# Side-chain edits in a minibinder against a type 11 methyltransferase

A protein surface that mixes aliphatic and charged side chains poses a problem of desolvation: a binder gains by covering hydrocarbon, but pays for every polar group it removes from water without supplying a partner. The surface here belongs to a type 11 methyltransferase from Alphaproteobacteria, possibly a single domain of it, and the binder is a helical protein of 87 residues. All structures and outcomes are model-based predictions, untested by experiment.

Target sequence: MGDYLTLEPSAGTGQLARALIAAGHSPQELTMIERHHALAAALRKIGPTIHRCFLDYAEDVKGRAVFPRIVMNPPFRDVRKHIEAAHSLLDRGGHMEPATLVALVPVTFEHPEAEHLETLPPDTFSTARVHTKIIRIRR

Starting binder sequence: MSLEEKKKKFLKLYKEFQIKAGKVQMKIMDGEKVSKSEWKVLKFVNSFLLNRSDIEKITDDEELEKILKDFEEVHKKIIEGLEKEKQ

Each mutant is built on the running best and replaces it only if predicted to bind better. The starting design, which is the first running best, has no reliably modelled position on the target.

## p.Gln25Asp

Against the target, p.Gln25Asp makes for a worse predicted binder. The edit puts a short, charged side chain in the binder's first helix. Aspartate is costly to bury and favors helices less than glutamine, but neither design docks reliably, so no contact explains the loss.

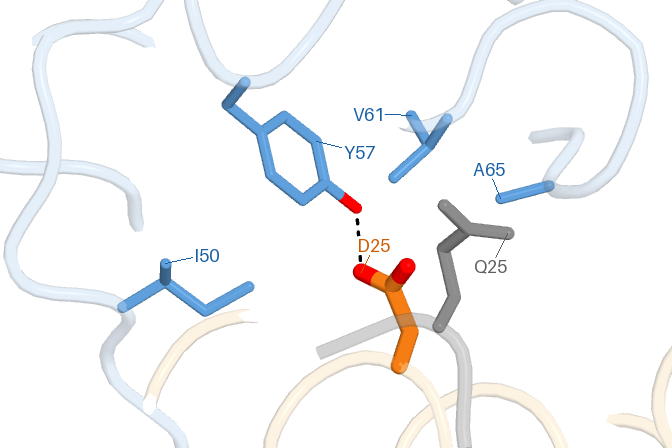
The p.Gln25Asp edit near target Ile50, Tyr57, Val61 and Ala65, with the old binder laid onto the new pose, the old side chain gray, the new one orange and target residues blue. Each close-up shows one of several predicted models, with close polar atoms joined by dashes; a bond that most other predictions lack is treated as absent in the text.

## p.Tyr14Asn and p.Leu49Tyr

Grafting p.Tyr14Asn and p.Leu49Tyr onto the running best loosens its modelled grip on the target. The first helix loses an aromatic ring and the second gains one. The binding mode remains undefined, and the two effects cannot be separated.

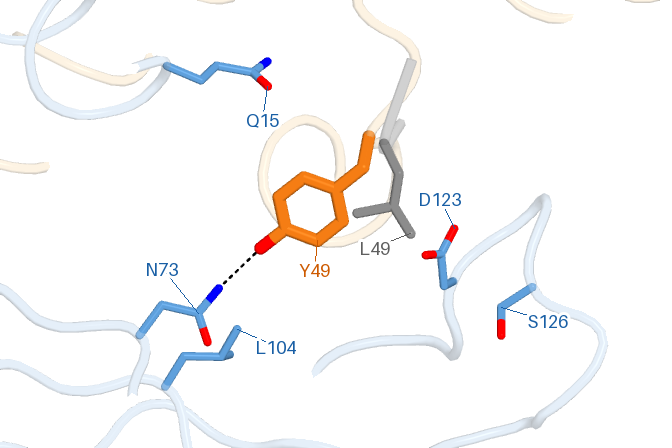
The p.Leu49Tyr edit with target Gln15, Asn73, Leu104, Asp123 and Ser126.

## p.Gly22Ser and p.Ile67Leu

With p.Gly22Ser and p.Ile67Leu, the binder is expected to end up binding worse. One adds a hydroxyl-bearing side chain to the first helix, and the other moves a branch point in the third. No dependable contacts show why these modest changes cost anything.

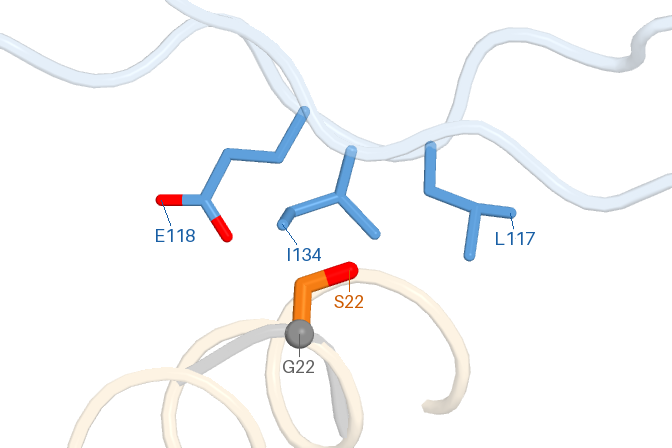
The p.Gly22Ser edit near target Leu117, Glu118 and Ile134, with the old binder laid onto the new pose.

## p.Gly22Met and p.Gln25Lys

For p.Gly22Met with p.Gln25Lys, the computed verdict is a loss. Bulk and positive charge arrive about a turn apart in the first helix, and placement stays uncertain. Both mutants that replace Gly22 fare worse, as do both that charge position 25, but this pair cannot apportion the blame.

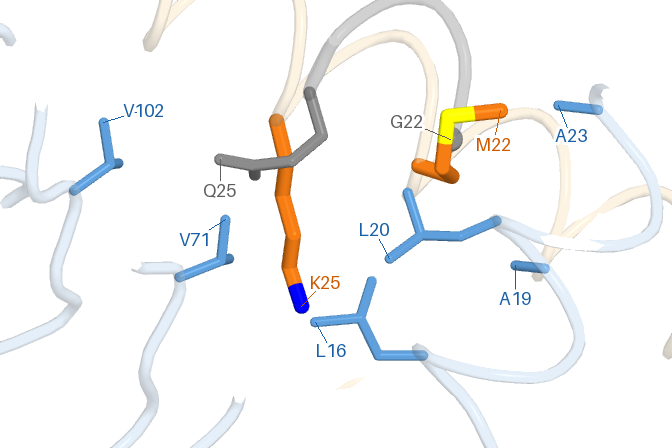
The p.Gly22Met and p.Gln25Lys edits with target Leu16, Ala19, Leu20, Ala23, Val71 and Val102.

## p.Trp39Lys and p.Ser47Val

Per the model, p.Trp39Lys with p.Ser47Val probably lowers affinity for the target. In the second helix, a broad indole gives way to a flexible cation and a small hydroxyl to branched hydrocarbon. Lost aromatic surface could matter, although there is no trustworthy interface to check this against.

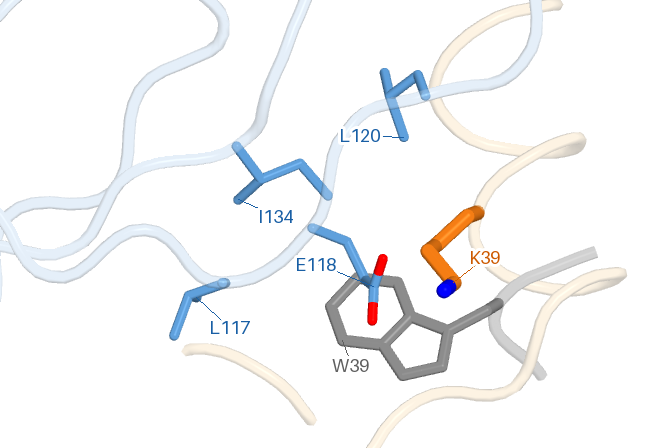
The p.Trp39Lys edit with target Leu117, Glu118, Leu120 and Ile134.

## p.Lys43Gln

On this prediction, p.Lys43Gln would leave binding about the same. The second-helix position loses its charge but stays polar. The charge seems dispensable in this poorly docked binder, and the starting design remains the running best.

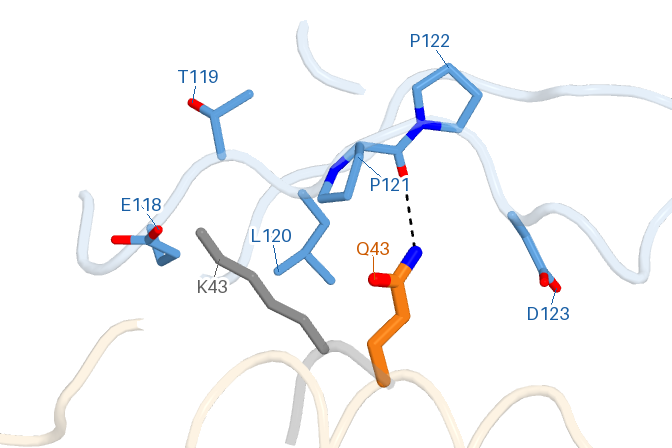
The p.Lys43Gln edit beside target residues Glu118 to Asp123.

## p.Lys23Ile

Against the target, p.Lys23Ile yields a binder computed to be worse. A charged side chain in the first helix becomes hydrophobic and β-branched. Neither residue can be assigned a target partner, so the cause is unresolved.

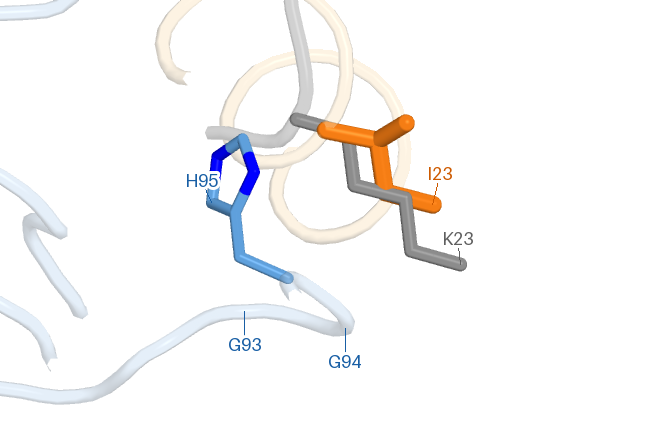
The p.Lys23Ile edit near target Gly93, Gly94 and His95, with the old binder laid onto the new pose.

## p.Gln18Arg

Adding p.Gln18Arg to the running best weakens its predicted hold. Arginine lengthens this first-helix side chain and could pair with a carboxylate, but no settled complex emerges to support such a pairing or explain the loss.

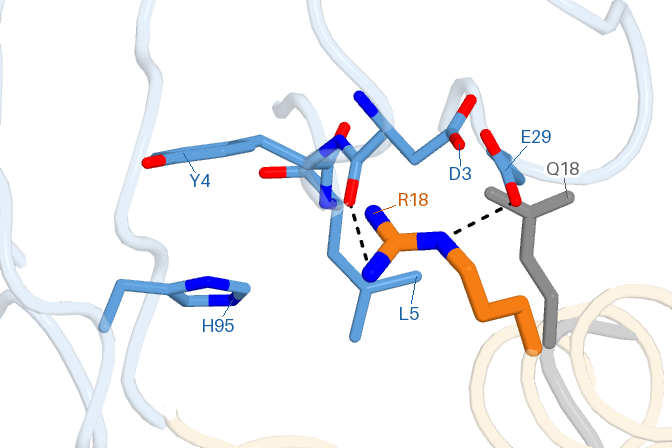
The p.Gln18Arg edit near target Asp3, Tyr4, Leu5, Glu29 and His95, with the old binder laid onto the new pose.

## p.Phe48Ile

As for p.Phe48Ile, the modelled binder ends up binding about as well as before. This second-helix position stays hydrophobic without its ring, and docking remains ambiguous.

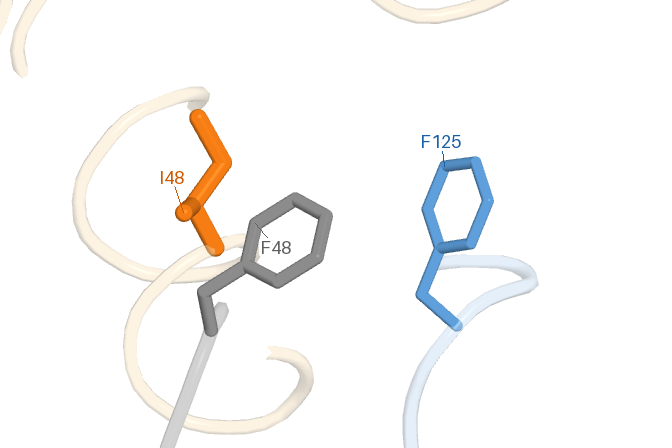
The p.Phe48Ile edit with target Phe125.

## p.Phe48Met

The predicted verdict on p.Phe48Met is neutral. A flexible thioether serves about as well as the ring or isoleucine, suggesting that exact shape matters little here while the binder lacks a defined pose.

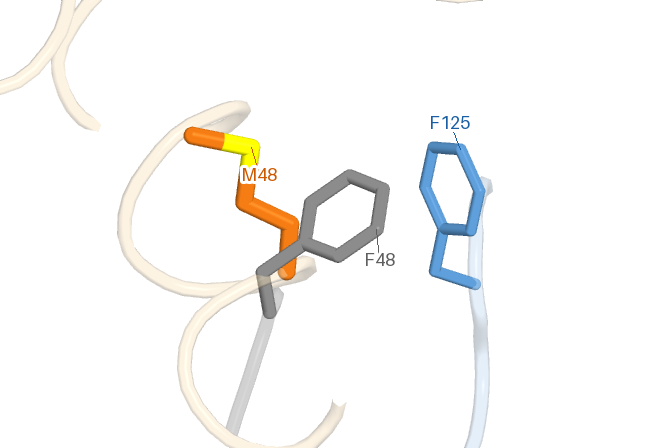
The p.Phe48Met edit with target Phe125.

## p.Lys43Met

According to the model, p.Lys43Met probably reduces affinity. Methionine keeps much of lysine's reach without its polar tip. Since glutamine is tolerated, polarity may matter more than charge at this position, although no reliable contacts confirm it.

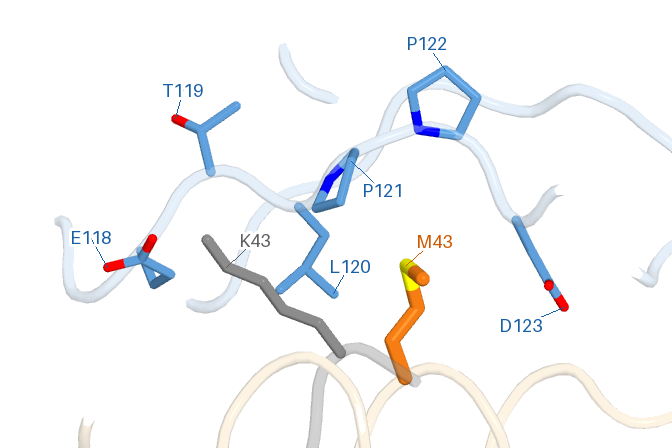
The p.Lys43Met edit beside target residues Glu118 to Asp123.

## p.Asp30Glu and p.Phe48Tyr

On this prediction, p.Asp30Glu and p.Phe48Tyr would make binding weaker. The first lengthens an acid in the first helix, and the second adds a hydroxyl where nonpolar replacements are tolerated. Either could be responsible, and the binder is still not placed with confidence.

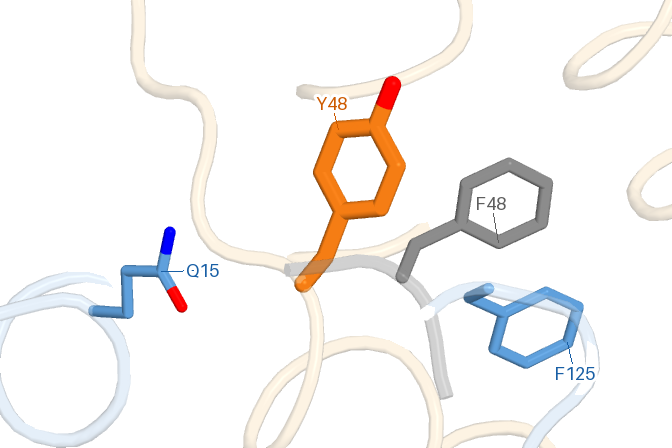
The p.Phe48Tyr edit with target Gln15 and Phe125.

## p.Ser47Thr

Against the target, p.Ser47Thr makes for an essentially unchanged binder in the model. The second-helix hydroxyl survives and a methyl group is added, without resolving the pose. The starting design is still the running best.

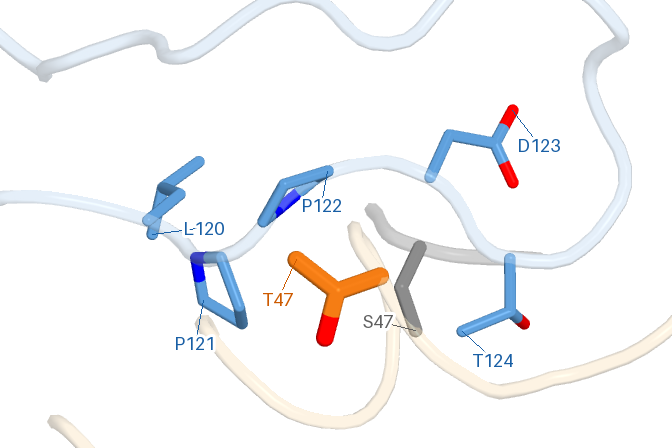
The p.Ser47Thr edit beside target residues Leu120 to Thr124.

## p.Val45Met

Grafting p.Val45Met onto the running best greatly improves its predicted grip, and this mutant becomes the running best. The binder now has a definable position on the target, yet Met45, in the second helix, makes no consistent contact with it. The contacts therefore do not explain the gain. Methionine suits a helix better than β-branched valine and adapts more readily to its neighbors, so it may act by settling the binder's own structure.

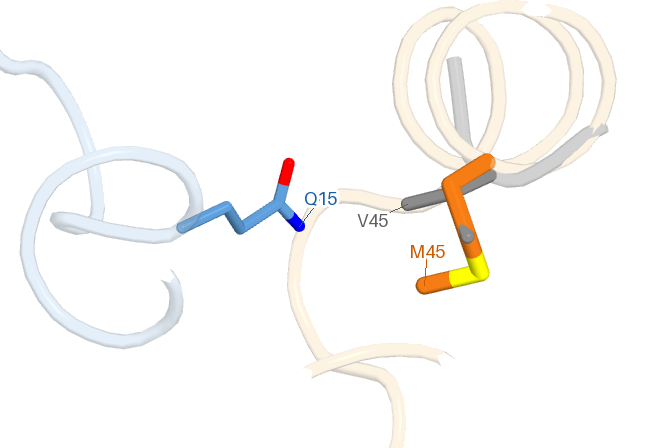
The p.Val45Met edit with target Gln15.

## p.Leu42Asn and p.Phe44Leu

With p.Leu42Asn and p.Phe44Leu, the binder ends up binding worse in the prediction. Both lie in the second helix. Leu42 rests against target Ile134, whereas Asn42 only grazes Ile134 and Leu120. Position 44 meets target Phe125 as either phenylalanine or leucine.

Binder Met45 gains contact with target Leu16, but binder Asn46 leaves target Leu120 and binder Leu49 leaves target Gln15. A polar amide facing an aliphatic patch plausibly unseats the helix, though the edit at 44 may contribute. Neither is kept.

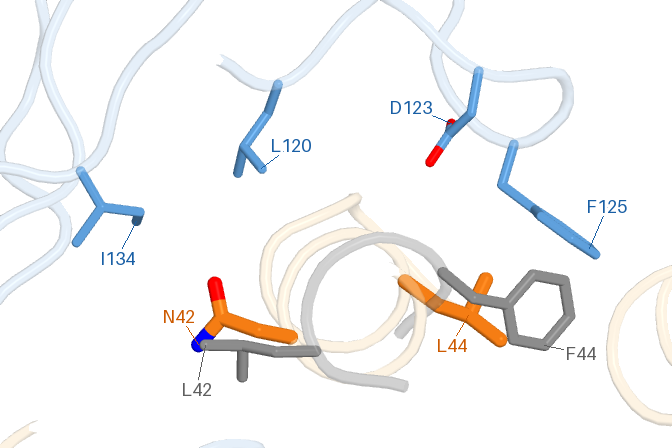
The p.Leu42Asn and p.Phe44Leu edits with target Leu120, Asp123, Phe125 and Ile134.

## p.Gln25Leu and p.Asp70Glu

For p.Gln25Leu with p.Asp70Glu, the computed verdict is a gain, and both are carried forward. Binder Gln25 lies against target Leu16, Leu20 and Val71, a nonpolar setting for an amide. Leu25 retains only Leu20, which binder Met29 now also touches. In the third helix, Asp70 presses against target Phe125, while Glu70 has no persistent partner.

The benefit may come from better-matched chemistry: hydrocarbon now faces hydrocarbon, and a carboxylate leaves an aromatic surface. This reading fits the earlier losses with aspartate and lysine at 25, but neither edit is isolated.

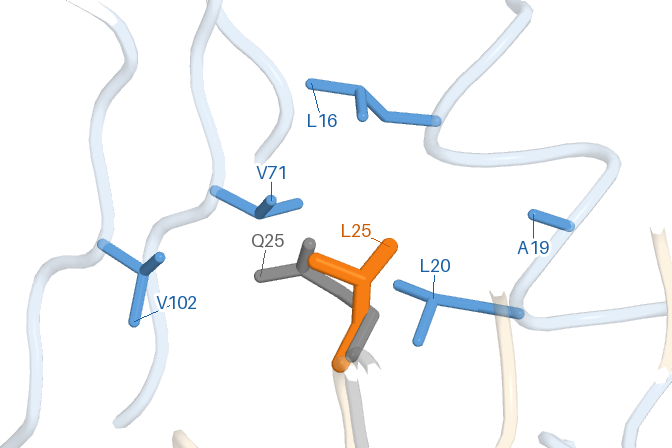
The p.Gln25Leu edit with target Leu16, Ala19, Leu20, Val71 and Val102.

## p.Leu49Pro and p.Val74Thr

Per the model, p.Leu49Pro with p.Val74Thr probably does not alter affinity, so the running best stands. At the end of the second helix, position 49 exchanges target Gln15 for Phe125. Position 74, in the third helix, has no lasting target contact in either form.

Binder Tyr14 loses its hydrogen bond to target Gln15, and binder Lys23 loses contact with target Ala23. The new packing may offset these losses, and proline may be less disruptive here than in mid-helix.

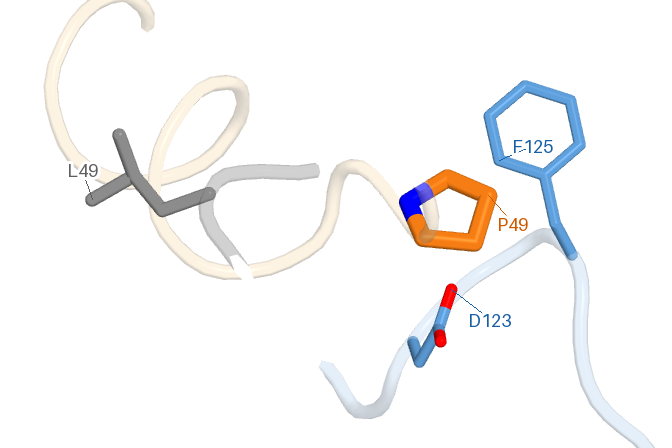
The p.Leu49Pro edit near target Asp123 and Phe125, with the old binder laid onto the new pose.

## p.Lys23Ile and p.Leu50Glu

On this prediction, p.Lys23Ile and p.Leu50Glu would make binding stronger, and both are retained. Binder Lys23 lies against target Ala23, which Ile23 only brushes. In the loop after the second helix, Leu50 skims target Gln15, whereas Glu50 sits against target Asp123, bringing two negative charges together.

Lighter packing and a like-charge pair do not account for a gain. Because p.Lys23Ile alone is unfavorable in the starting design, either its effect depends on the background or p.Leu50Glu supplies the benefit.

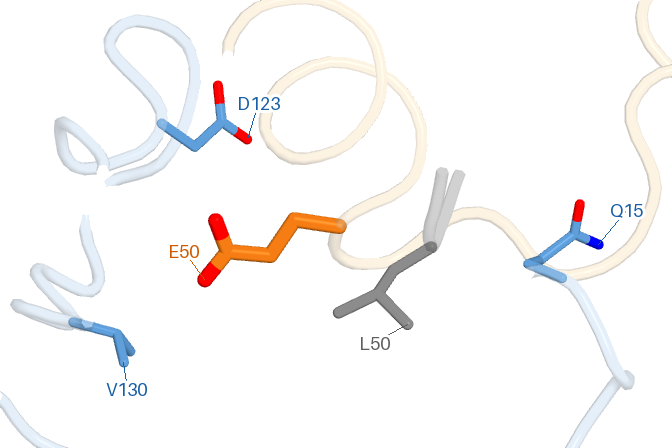
The p.Leu50Glu edit with target Gln15, Asp123 and Val130.

## The resulting design and what the target favors

The overall best carries p.Lys23Ile, p.Gln25Leu, p.Val45Met, p.Leu50Glu and p.Asp70Glu. It is predicted to bind far better than the start, through a confidently modelled interface.

Final binder sequence: MSLEEKKKKFLKLYKEFQIKAGIVLMKIMDGEKVSKSEWKVLKFMNSFLENRSDIEKITDDEELEKILKEFEEVHKKIIEGLEKEKQ

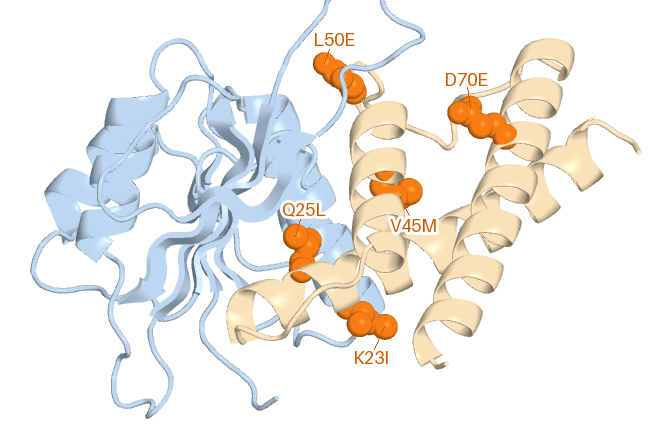
The whole final complex, with the target pale blue, the binder pale orange and side chains that differ from the start as orange spheres.

The predictions favor a largely nonpolar first helix laid against the target's helix. Binder Leu25 and Met29 cover target Leu20, Ile19 meets Ala22, and Met26 meets Ala23. Binder Ile28 and Met29 also reach the target's strands, packing against Val102 and Thr100 respectively, with backbone-mediated hydrogen bonds to Arg136, Thr100 and Arg138. Polar groups complete this face: binder Gln18 rests on target Arg18, Ala19 and Ala22, Tyr14 hydrogen-bonds to Gln15, and Asp30 forms a salt bridge with Arg69.

On the second helix, the models favor broad hydrophobic surface at binder Trp39, against target Leu117, Glu118 and Ile134, and a polar residue at 43, where lysine pairs with target Glu118. Binder Asn46 and Leu49 add packing against target Leu120 and Gln15. Methionine is strongly preferred to valine at 45, apparently for indirect reasons, while Glu50 beside target Asp123 is tolerated without showing that like charges help.

The predictions argue against charge at binder position 25 and methionine at 43. More tentatively, since these edits come only in pairs, they discourage replacing Gly22 or putting polar side chains in place of Trp39 or Leu42.